Nanobody substitutions against a DUF559 domain protein

A tyrosine on a helix near the target's C-terminus was the most distinctive residue of this site, an aromatic ring among hydrophobic side chains with charged ones around the edge. The target was a DUF559 domain-containing protein from Sphingomonadales, and the binder a 124-residue nanobody. All structures and binding effects here were inferred by computation, and none was observed.

Target: MPRDLSKARELRDNLSLPEGLLWRLLKGSPDGVHFRSQHPIGDYVLDFYCAKAKVAFEIDGIAHDMGDRPERDAARDAWLKGLGIEVVRIPATDVLKSPEDVAESIVRYCKR

Starting nanobody: QVQLVESGGGLVQAGGSLRLSCAASRRLLVLLTIAWFRQAPGKEREFVAKISWGEGTTTYGDSVKGRFTISRDKGKNTVYLQMDSLKPEDTAVYYCAALYGRGSEVSASDVDYWGQGTQVTVSS

Structure prediction before any mutation:
């Protein structure tokens, strides 16, 4: 199989601890709000995406992305905003401290 | 639950300045919007300003644009309202408020958590 399939398999299999904790709470469509994990769009993959609200939630701090790519993040966010998609970055530490609080806030945010 | 405590109110002469603070009891999640409302005697609560906690995007009521500035300090878990060029009409109890929201419009009925308020009095 090509190297690209190996990368896709790696992406699917490599949920970080905060991503895994949060997905367990979101995958059941809490309060009727449906989420996708690892949602591909353009050249990007969104950590969690609510299509009805058009909001992506990105767990910040995974793979040492903190502070070293602000211009890349701004260009990506602008591109997604052109599609009508809002990007919200959530610190991994918030998820680790209380994934339940983060999940509830995400659901409330999407329902507004 | 989030508890919000306002401070910095007081008596000030017209044309003066005052800075209000709103401290949260716990670390605010990035999805919150923090707002200031005010209520003059005999009137309903009026939207003053809001800021998204995550992005820092600000919106102001028409009566305060150009005179008031809302800001936040994530490290101190605090939102500020800098009030310049104060007028007697600004006299009110000022309330800090928090809500989950993506909309541009904020009414008092959208608020999830209220502070207890701080009095601002602007004398002639």
């Amino acid at each position: 199989m090509p190297r690209d399939l190996s990368k896709a398999r790696e992406l699917r299999d490599n949920l970080s601890l905060p991503e895994g904790l949060l997905w367990r709470l979101l995958k059941g469509s809490p309060d009727g709000v449906h989420f996708r994990s690892q949602h591909p769009i353009g050249d990007y993959v969104l950590d969690f995406y609510c299509a009805k609200a058009k909001v992506a939630f990105e767990i910040d701090g995974i793979a040492h992305d903190m502070g070293d790519r602000p211009e890349r993040d701004a260009a990506r966010d602008a591109w997604l905003k052109g599609l009508g998609i809002e990007v919200v970055r959530i610190p991994a530490t918030d998820v680790l401290k209380s994934p339940e609080d983060v999940a509830e806030s995400i659901v409330r945010y999407c329902k507004r | 639950q989030v508890q919000l405590v306002e401070s910095g109110g007081g008596l000030v002469q017209a044309g003066g300045s005052l800075r209000l603070s709103c401290a949260a009891s716990r670390r605010l999640l990035v999805l919150l919007t923090i707002a200031w409302f005010r209520q003059a005697p005999g009137k309903e609560r009026e939207f003053v300003a809001k800021i998204s906690w995550g992005e820092g995007t600000t919106t102001y009521g028409d009566s305060v644009k150009g005179r008031f500035t809302i800001s936040r300090d994530k490290g101190k878990n605090t939102v500020y309202l800098q009030m310049d060029s104060l007028k007697p009409e600004d006299t009110a109890v000022y309330y800090c408020a928090a809500l989950y929201g993506r909309g541009s419009e904020v009414s008092a009925s959208d608020v999830d958590y209220w502070g207890q308020g701080t009095q601002v009095t602007v004398s002639s």

Numbering is sequential along each chain, with no antibody scheme. At the start, binder L31 in CDR1 lay against target F57, V88, S105, I106 and Y109, while binder R26 and R27 formed salt bridges to target D101 and D94, respectively. From CDR3, binder Y100, R102 and D112 met the stretch from target S105 to R112. Each mutant was made from the working design, the best so far, and compared with it. Substitutions always refer to the binder.

1. L99S+Y100A+D112E+Y113L, all in CDR3, weakened the modelled interaction. Binder Y100 had rested against target S105 and R108, and binder D112 had paired with target R108 and R112. Alanine offers little of the ring's surface, a plausible cost, but the mutant had no reliable pose in which to check this.

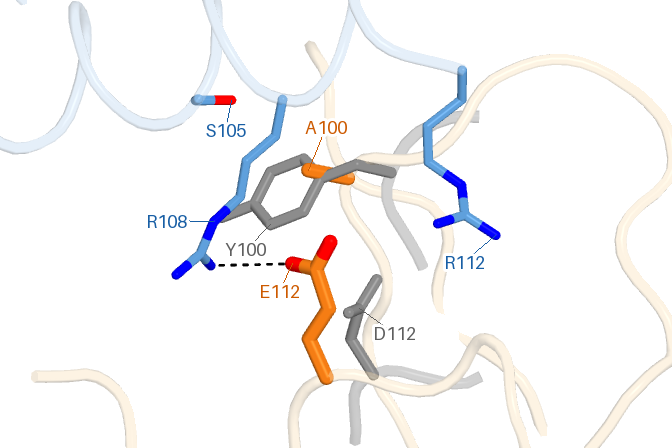
Y100A and D112E near target S105, R108 and R112, with old side chains gray, new ones orange and target residues blue. Throughout, dashed lines are the polar contacts of just the one model drawn; only those that persist from model to model count as bonds in the text.

2. With R27T+V30I+L99D+R102V, the modelled interaction got much weaker, and the binder could not be placed with confidence. Threonine could not keep binder R27's salt bridge to target D94. Binder R102 had lain along target Y109 and hydrogen-bonded to the target's A53 backbone, which a valine side chain cannot do. Either loss may have mattered.

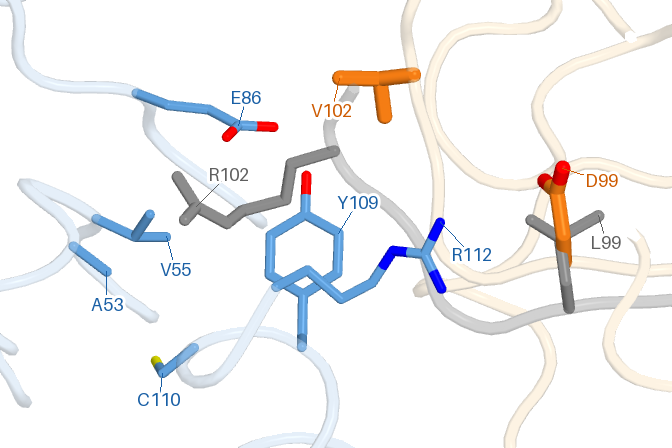
R102V and L99D with target A53, E86, Y109 and R112.

3. R27E+D110E gave a weaker modelled interaction and no dependable pose. Binder D110 in CDR3 had bonded to target R112 through its backbone, which glutamate could in principle still do. The likelier problem was the charge reversal at binder 27, opposite target D94.

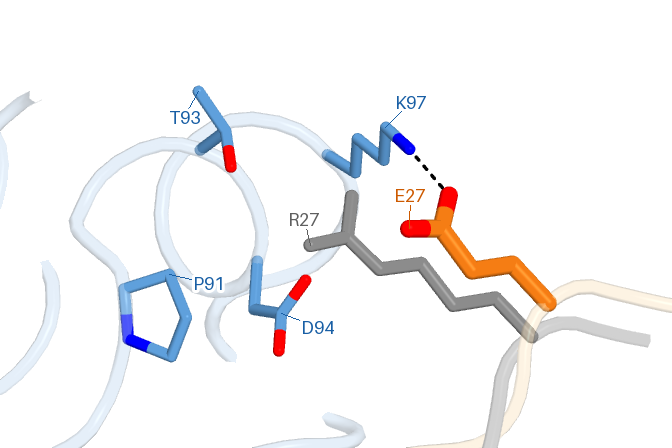
R27E near target P91, D94 and K97.

4. L31D+L99Y made the modelled interaction much weaker, leaving the binding mode unresolved. Binder L99 had no regular target contact, whereas binder L31 covered the largely hydrophobic patch around target F57 and I106. Burying a carboxylate there would cost water contacts with little in return, making L31D the main suspect.

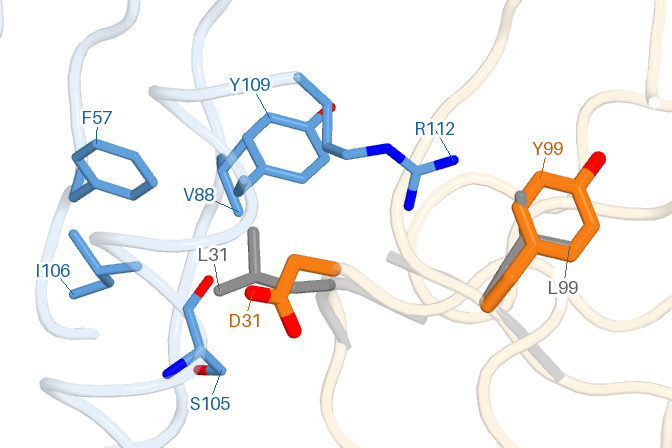
L31D and L99Y, laid onto the earlier pose, with target F57, V88, I106 and Y109.

5. The modelled interaction for R27H+L31E+G101A+D112W was also much weaker, with no trustworthy pose. This again aimed an acid at the hydrophobic patch, and it removed the charges behind the salt bridges of binder R27 and D112. The contributions could not be separated.

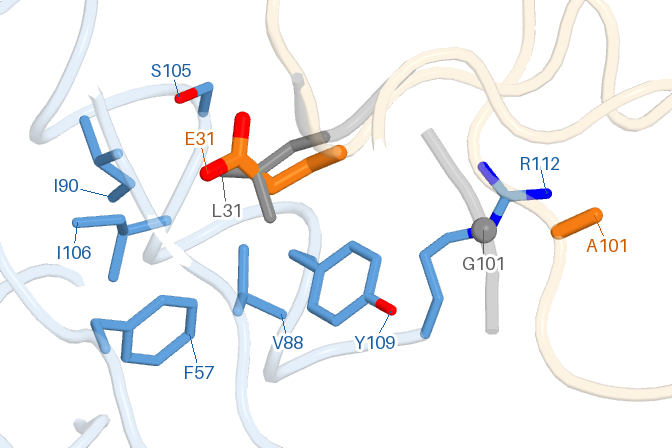
L31E and G101A, laid onto the earlier pose, with target F57, I106, Y109 and R112.

6. G54N+D112E strengthened the modelled interaction and became the working design. Binder G54 in CDR2 had made no lasting contact, but asparagine hydrogen-bonded to target E86 and the target's V87 backbone and rested against target V88. A small amide suits the exposed polar groups of a strand. Binder E112 paired with target R108 but no longer with target R112, so N54 was the likelier source of the gain.

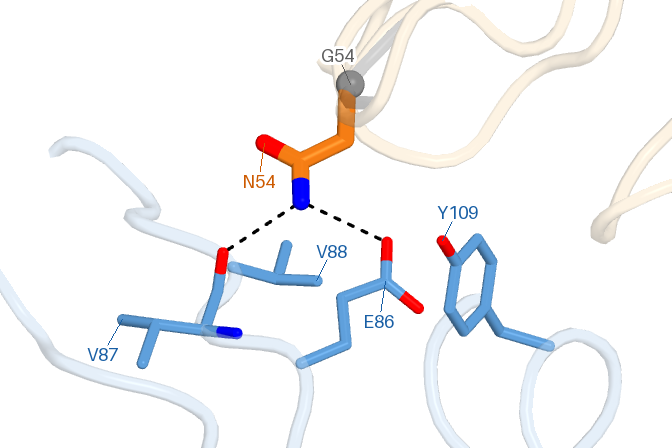
G54N, with the old binder laid onto the new pose, beside target E86, V87 and V88.

7. N54P+D110E left the modelled interaction much weaker and the pose uncertain. Binder D110 no longer had a regular contact to lose. Proline cannot donate the hydrogen bonds that binder N54 could offer the target strand, and it may also have distorted CDR2.

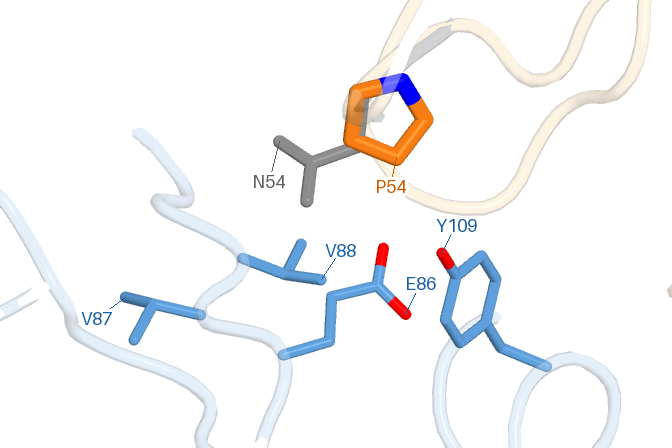
N54P, laid onto the earlier pose, beside target E86, V87 and V88.

8. After E55R+Y100L the modelled interaction was about unchanged, and neither substitution was kept. Arginine removed the like-charge pairing of binder E55 with target E86, but only lay against that residue, and binder R102 lost its own salt bridge to it. Binder L100 kept contact with target R108 but not S105. Gains and losses may have cancelled.

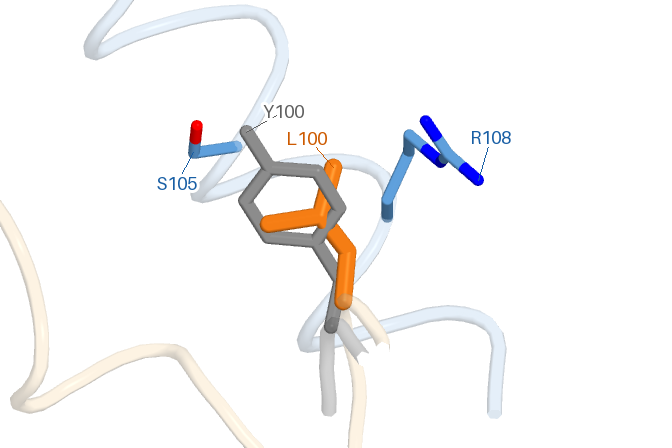
Y100L beside target S105 and R108.

9. N54Q+E55A+G101N+G103Y produced a much weaker modelled interaction, without a credible pose. Glutamine's extra length may have put the amide out of register with target E86 and V87. The two CDR3 glycines had only grazed the target, but larger residues there could have changed the loop's shape.

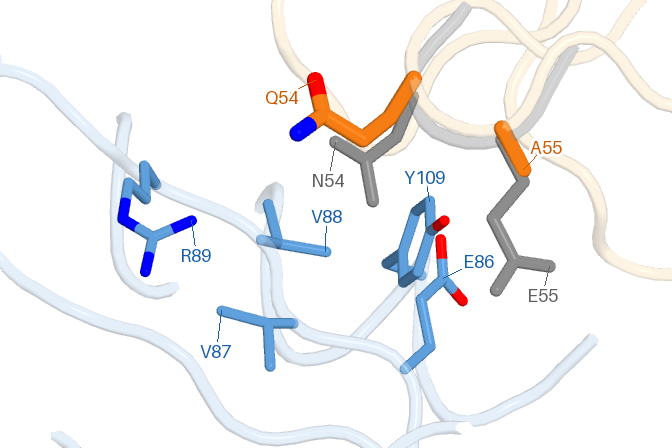
N54Q and E55A, laid onto the earlier pose, with target E86, V87, V88 and R89.

10. G101I+D110S, both in CDR3, weakened the modelled interaction sharply. Binder I101 only brushed target R112, binder S110 stayed out of regular contact, and binder N54 came away from target V88. Those small changes did not explain the size of the drop, though a branched residue replacing glycine could strain the loop.

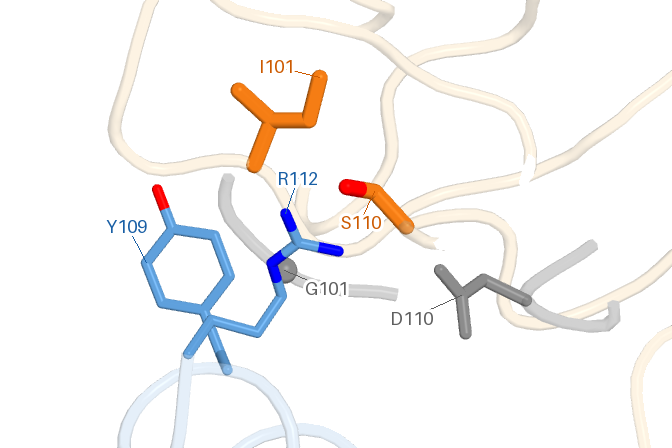
G101I and D110S near target Y109 and R112.

11. With R27H+L28Y in CDR1, the modelled interaction became weaker. Binder Y28 hydrogen-bonded to target D94 and added contact with target D101 and S105, but H27 lost the salt bridge that binder R27 had by then formed with target D101. The pose moved, and binder N54 lost its hydrogen bonds to target E86 and V87. The new contacts apparently did not make up for the losses.

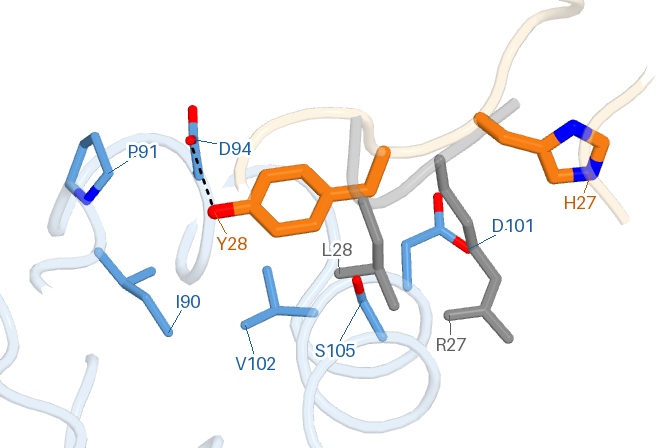
L28Y and R27H, with the old binder laid onto the new pose, near target D94, D101, V102 and S105.

12. L28P+L31F+G101D+R102E gave a much weaker modelled interaction and no settled pose. Binder R102 had been paired with target E86, which a glutamate would repel. Phenylalanine kept binder 31 hydrophobic and might have been too bulky for the patch, but this mutant could not establish that.

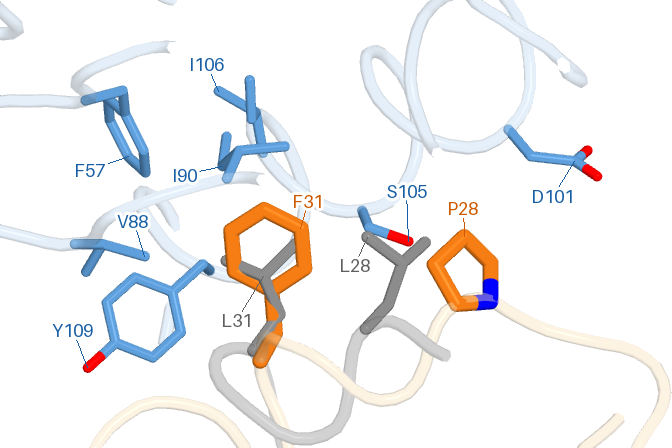
L31F and L28P with target F57, D101, I106 and Y109.

13. The modelled interaction got stronger with E105K+E112D in CDR3, and both were carried forward. The restored aspartate bridged target R108 and R112. Binder Y100 regained a backbone hydrogen bond to target R112, and binder R102 again reached the target's A53 backbone. Binder 105 had no regular contact before or after, so any effect of the lysine was presumably indirect.

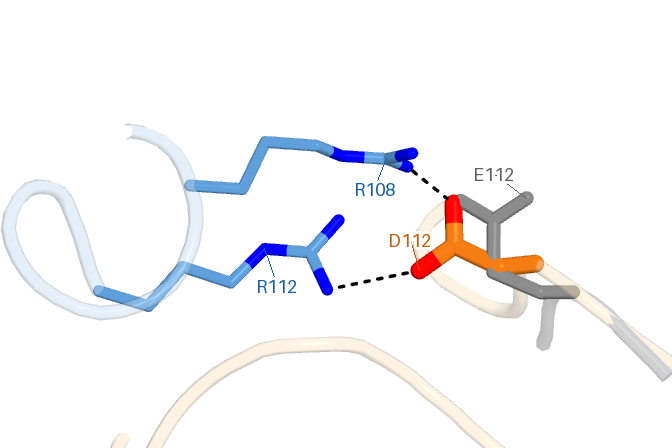
E112D with target R108 and R112.

14. E55A+G101N weakened the modelled interaction. Alanine removed the like charge near target E86 but also most of the contact with it, while binder N101 only skimmed target R112. Binder Y100 and D112 lost their hydrogen bond and salt bridge, respectively, to that arginine, which may account for the decline.

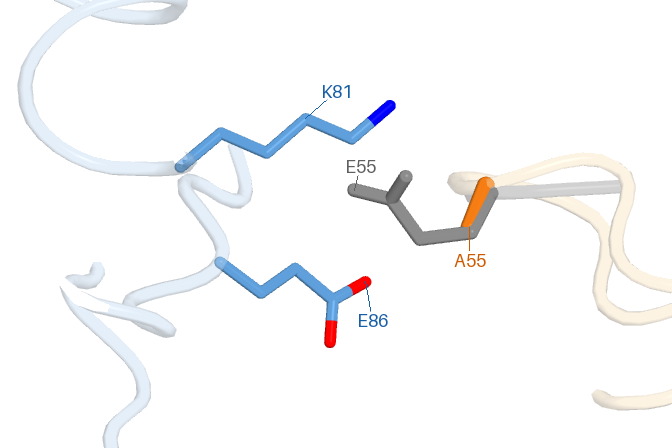
E55A near target K81 and E86.

15. For G101N+R102P, the modelled interaction came out weaker. Binder N101 did engage target Y109 and R112, with hydrogen bonds to both. However, proline gave up binder R102's contacts with target A53, E86 and Y109, and binder D112 let go of target R112. Losing the binder's arginine probably outweighed what the asparagine added.

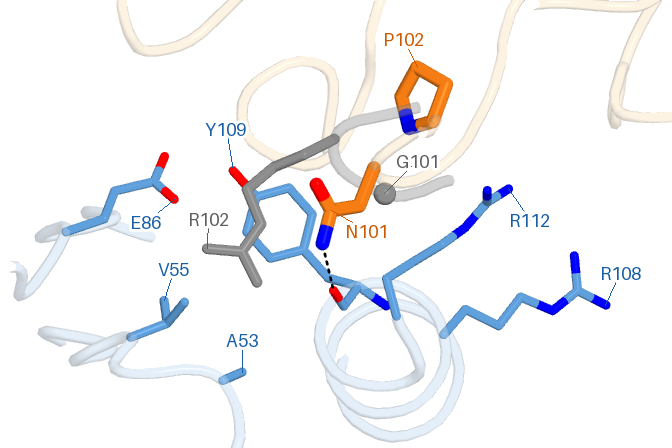
G101N and R102P with target A53, E86, Y109 and R112.

16. L28F+L29P+G101N+D112E made the modelled interaction stronger and became the working design. The new residues did little directly: binder F28 had no regular contact, P29 and N101 touched the target only lightly, and E112 kept just the bridge to target R108. The binder settled differently, however. Its L31 gained contact with target I90 and I106 and a backbone hydrogen bond to target S105, while its N54 left target E86 and V87. A better-seated leucine may explain the gain, but no single substitution could be credited.

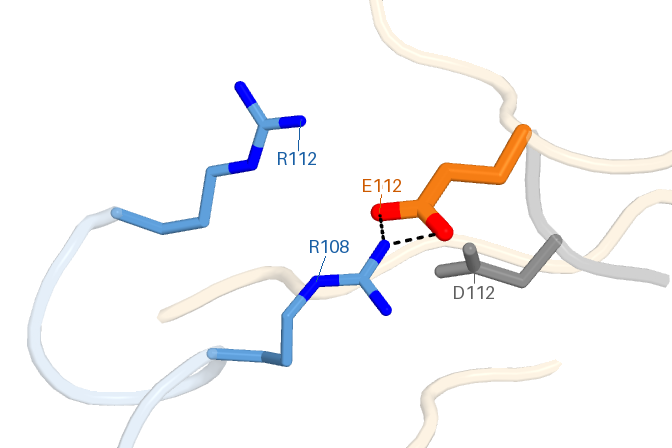
D112E with target R108 and R112.

17. P29L+L32S left the modelled interaction much weaker, with no convincing pose. Both CDR1 residues had only grazed target S105, so direct contacts did not explain it. They may have supported the loop around binder L31 in its new position, although earlier designs had managed with leucine at 29.

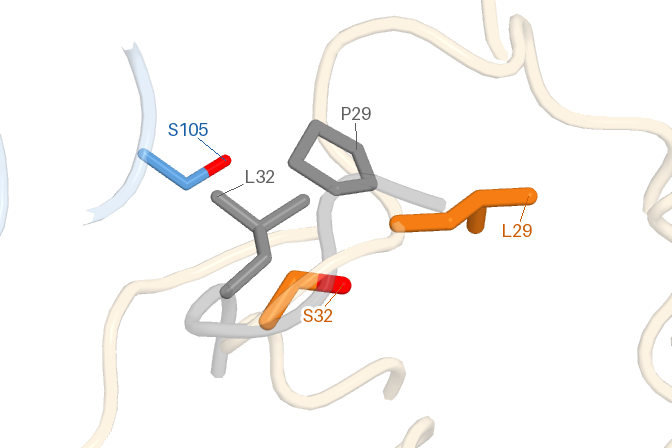
P29L and L32S near target S105.

18. Y100G+R102H caused a large weakening of the modelled interaction, and no clear pose emerged. Binder Y100 had hydrogen-bonded to target S105 and spread across target R108, Y109 and R112, and glycine removed that side chain entirely. Histidine, shorter than arginine and mostly neutral, was unlikely to keep the links to target A53 and E86.

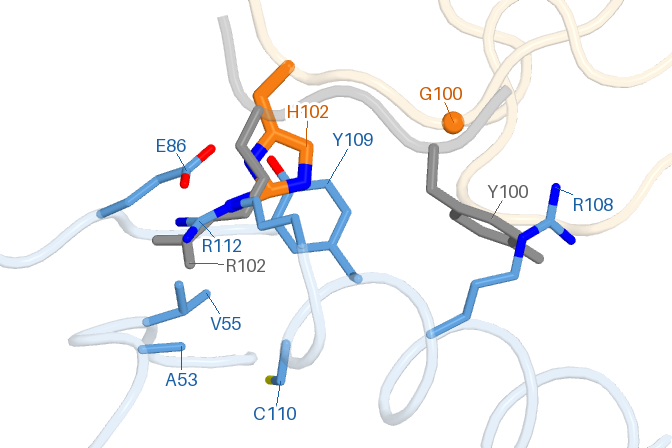
R102H and Y100G with target A53, E86, R108, Y109 and R112.

19. With Y100D+E112K, the modelled interaction was much weaker and the placement unreliable. Aspartate could not supply the broad surface of binder Y100, even with target arginines nearby. Lysine at binder 112 put a positive charge where glutamate had paired with target R108, probably adding repulsion.

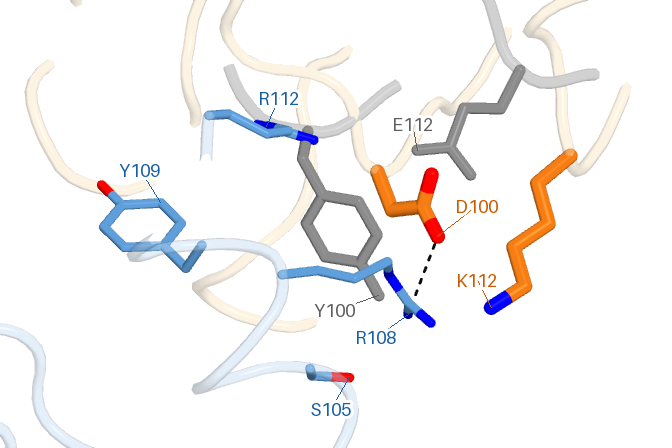
Y100D and E112K with target S105, R108, Y109 and R112.

The best design overall was mutant 16, carrying L28F+L29P+G54N+G101N+E105K+D112E relative to the start. Its modelled interaction was much stronger than the starting nanobody's, and its interface was predicted with confidence.

Final nanobody: QVQLVESGGGLVQAGGSLRLSCAASRRFPVLLTIAWFRQAPGKEREFVAKISWNEGTTTYGDSVKGRFTISRDKGKNTVYLQMDSLKPEDTAVYYCAALYNRGSKVSASDVEYWGQGTQVTVSS

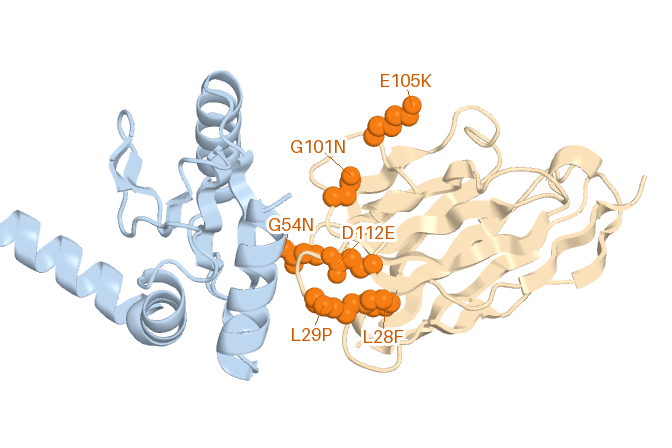
The final complex, with the target pale blue, the binder pale orange and side chains that differ from the start as orange spheres.

The predictions favored leucine at binder 31, seated on target F57, V88, I90, I106 and Y109, and arginine at binder 102, lying along target Y109 and reaching target E86 and the A53 backbone. Binder 100 did best with a large side chain against the target helix: tyrosine was retained, and leucine was tolerated alongside E55R. Binder 112 called for an acid facing target R108, with aspartate and glutamate each appearing in improved designs. At binder 54 the predictions favored asparagine, which ended up hydrogen-bonded to the target's R89 backbone.

They argued against acids at binder 31, small residues at 100, and removing or reversing the charges at 102 and 112. Every mutant replacing binder R27 also had a weaker modelled interaction, although that arginine finished near the like-charged target K97 without a salt bridge. Since all substitutions were tried in combination, these preferences remain inferences about individual positions.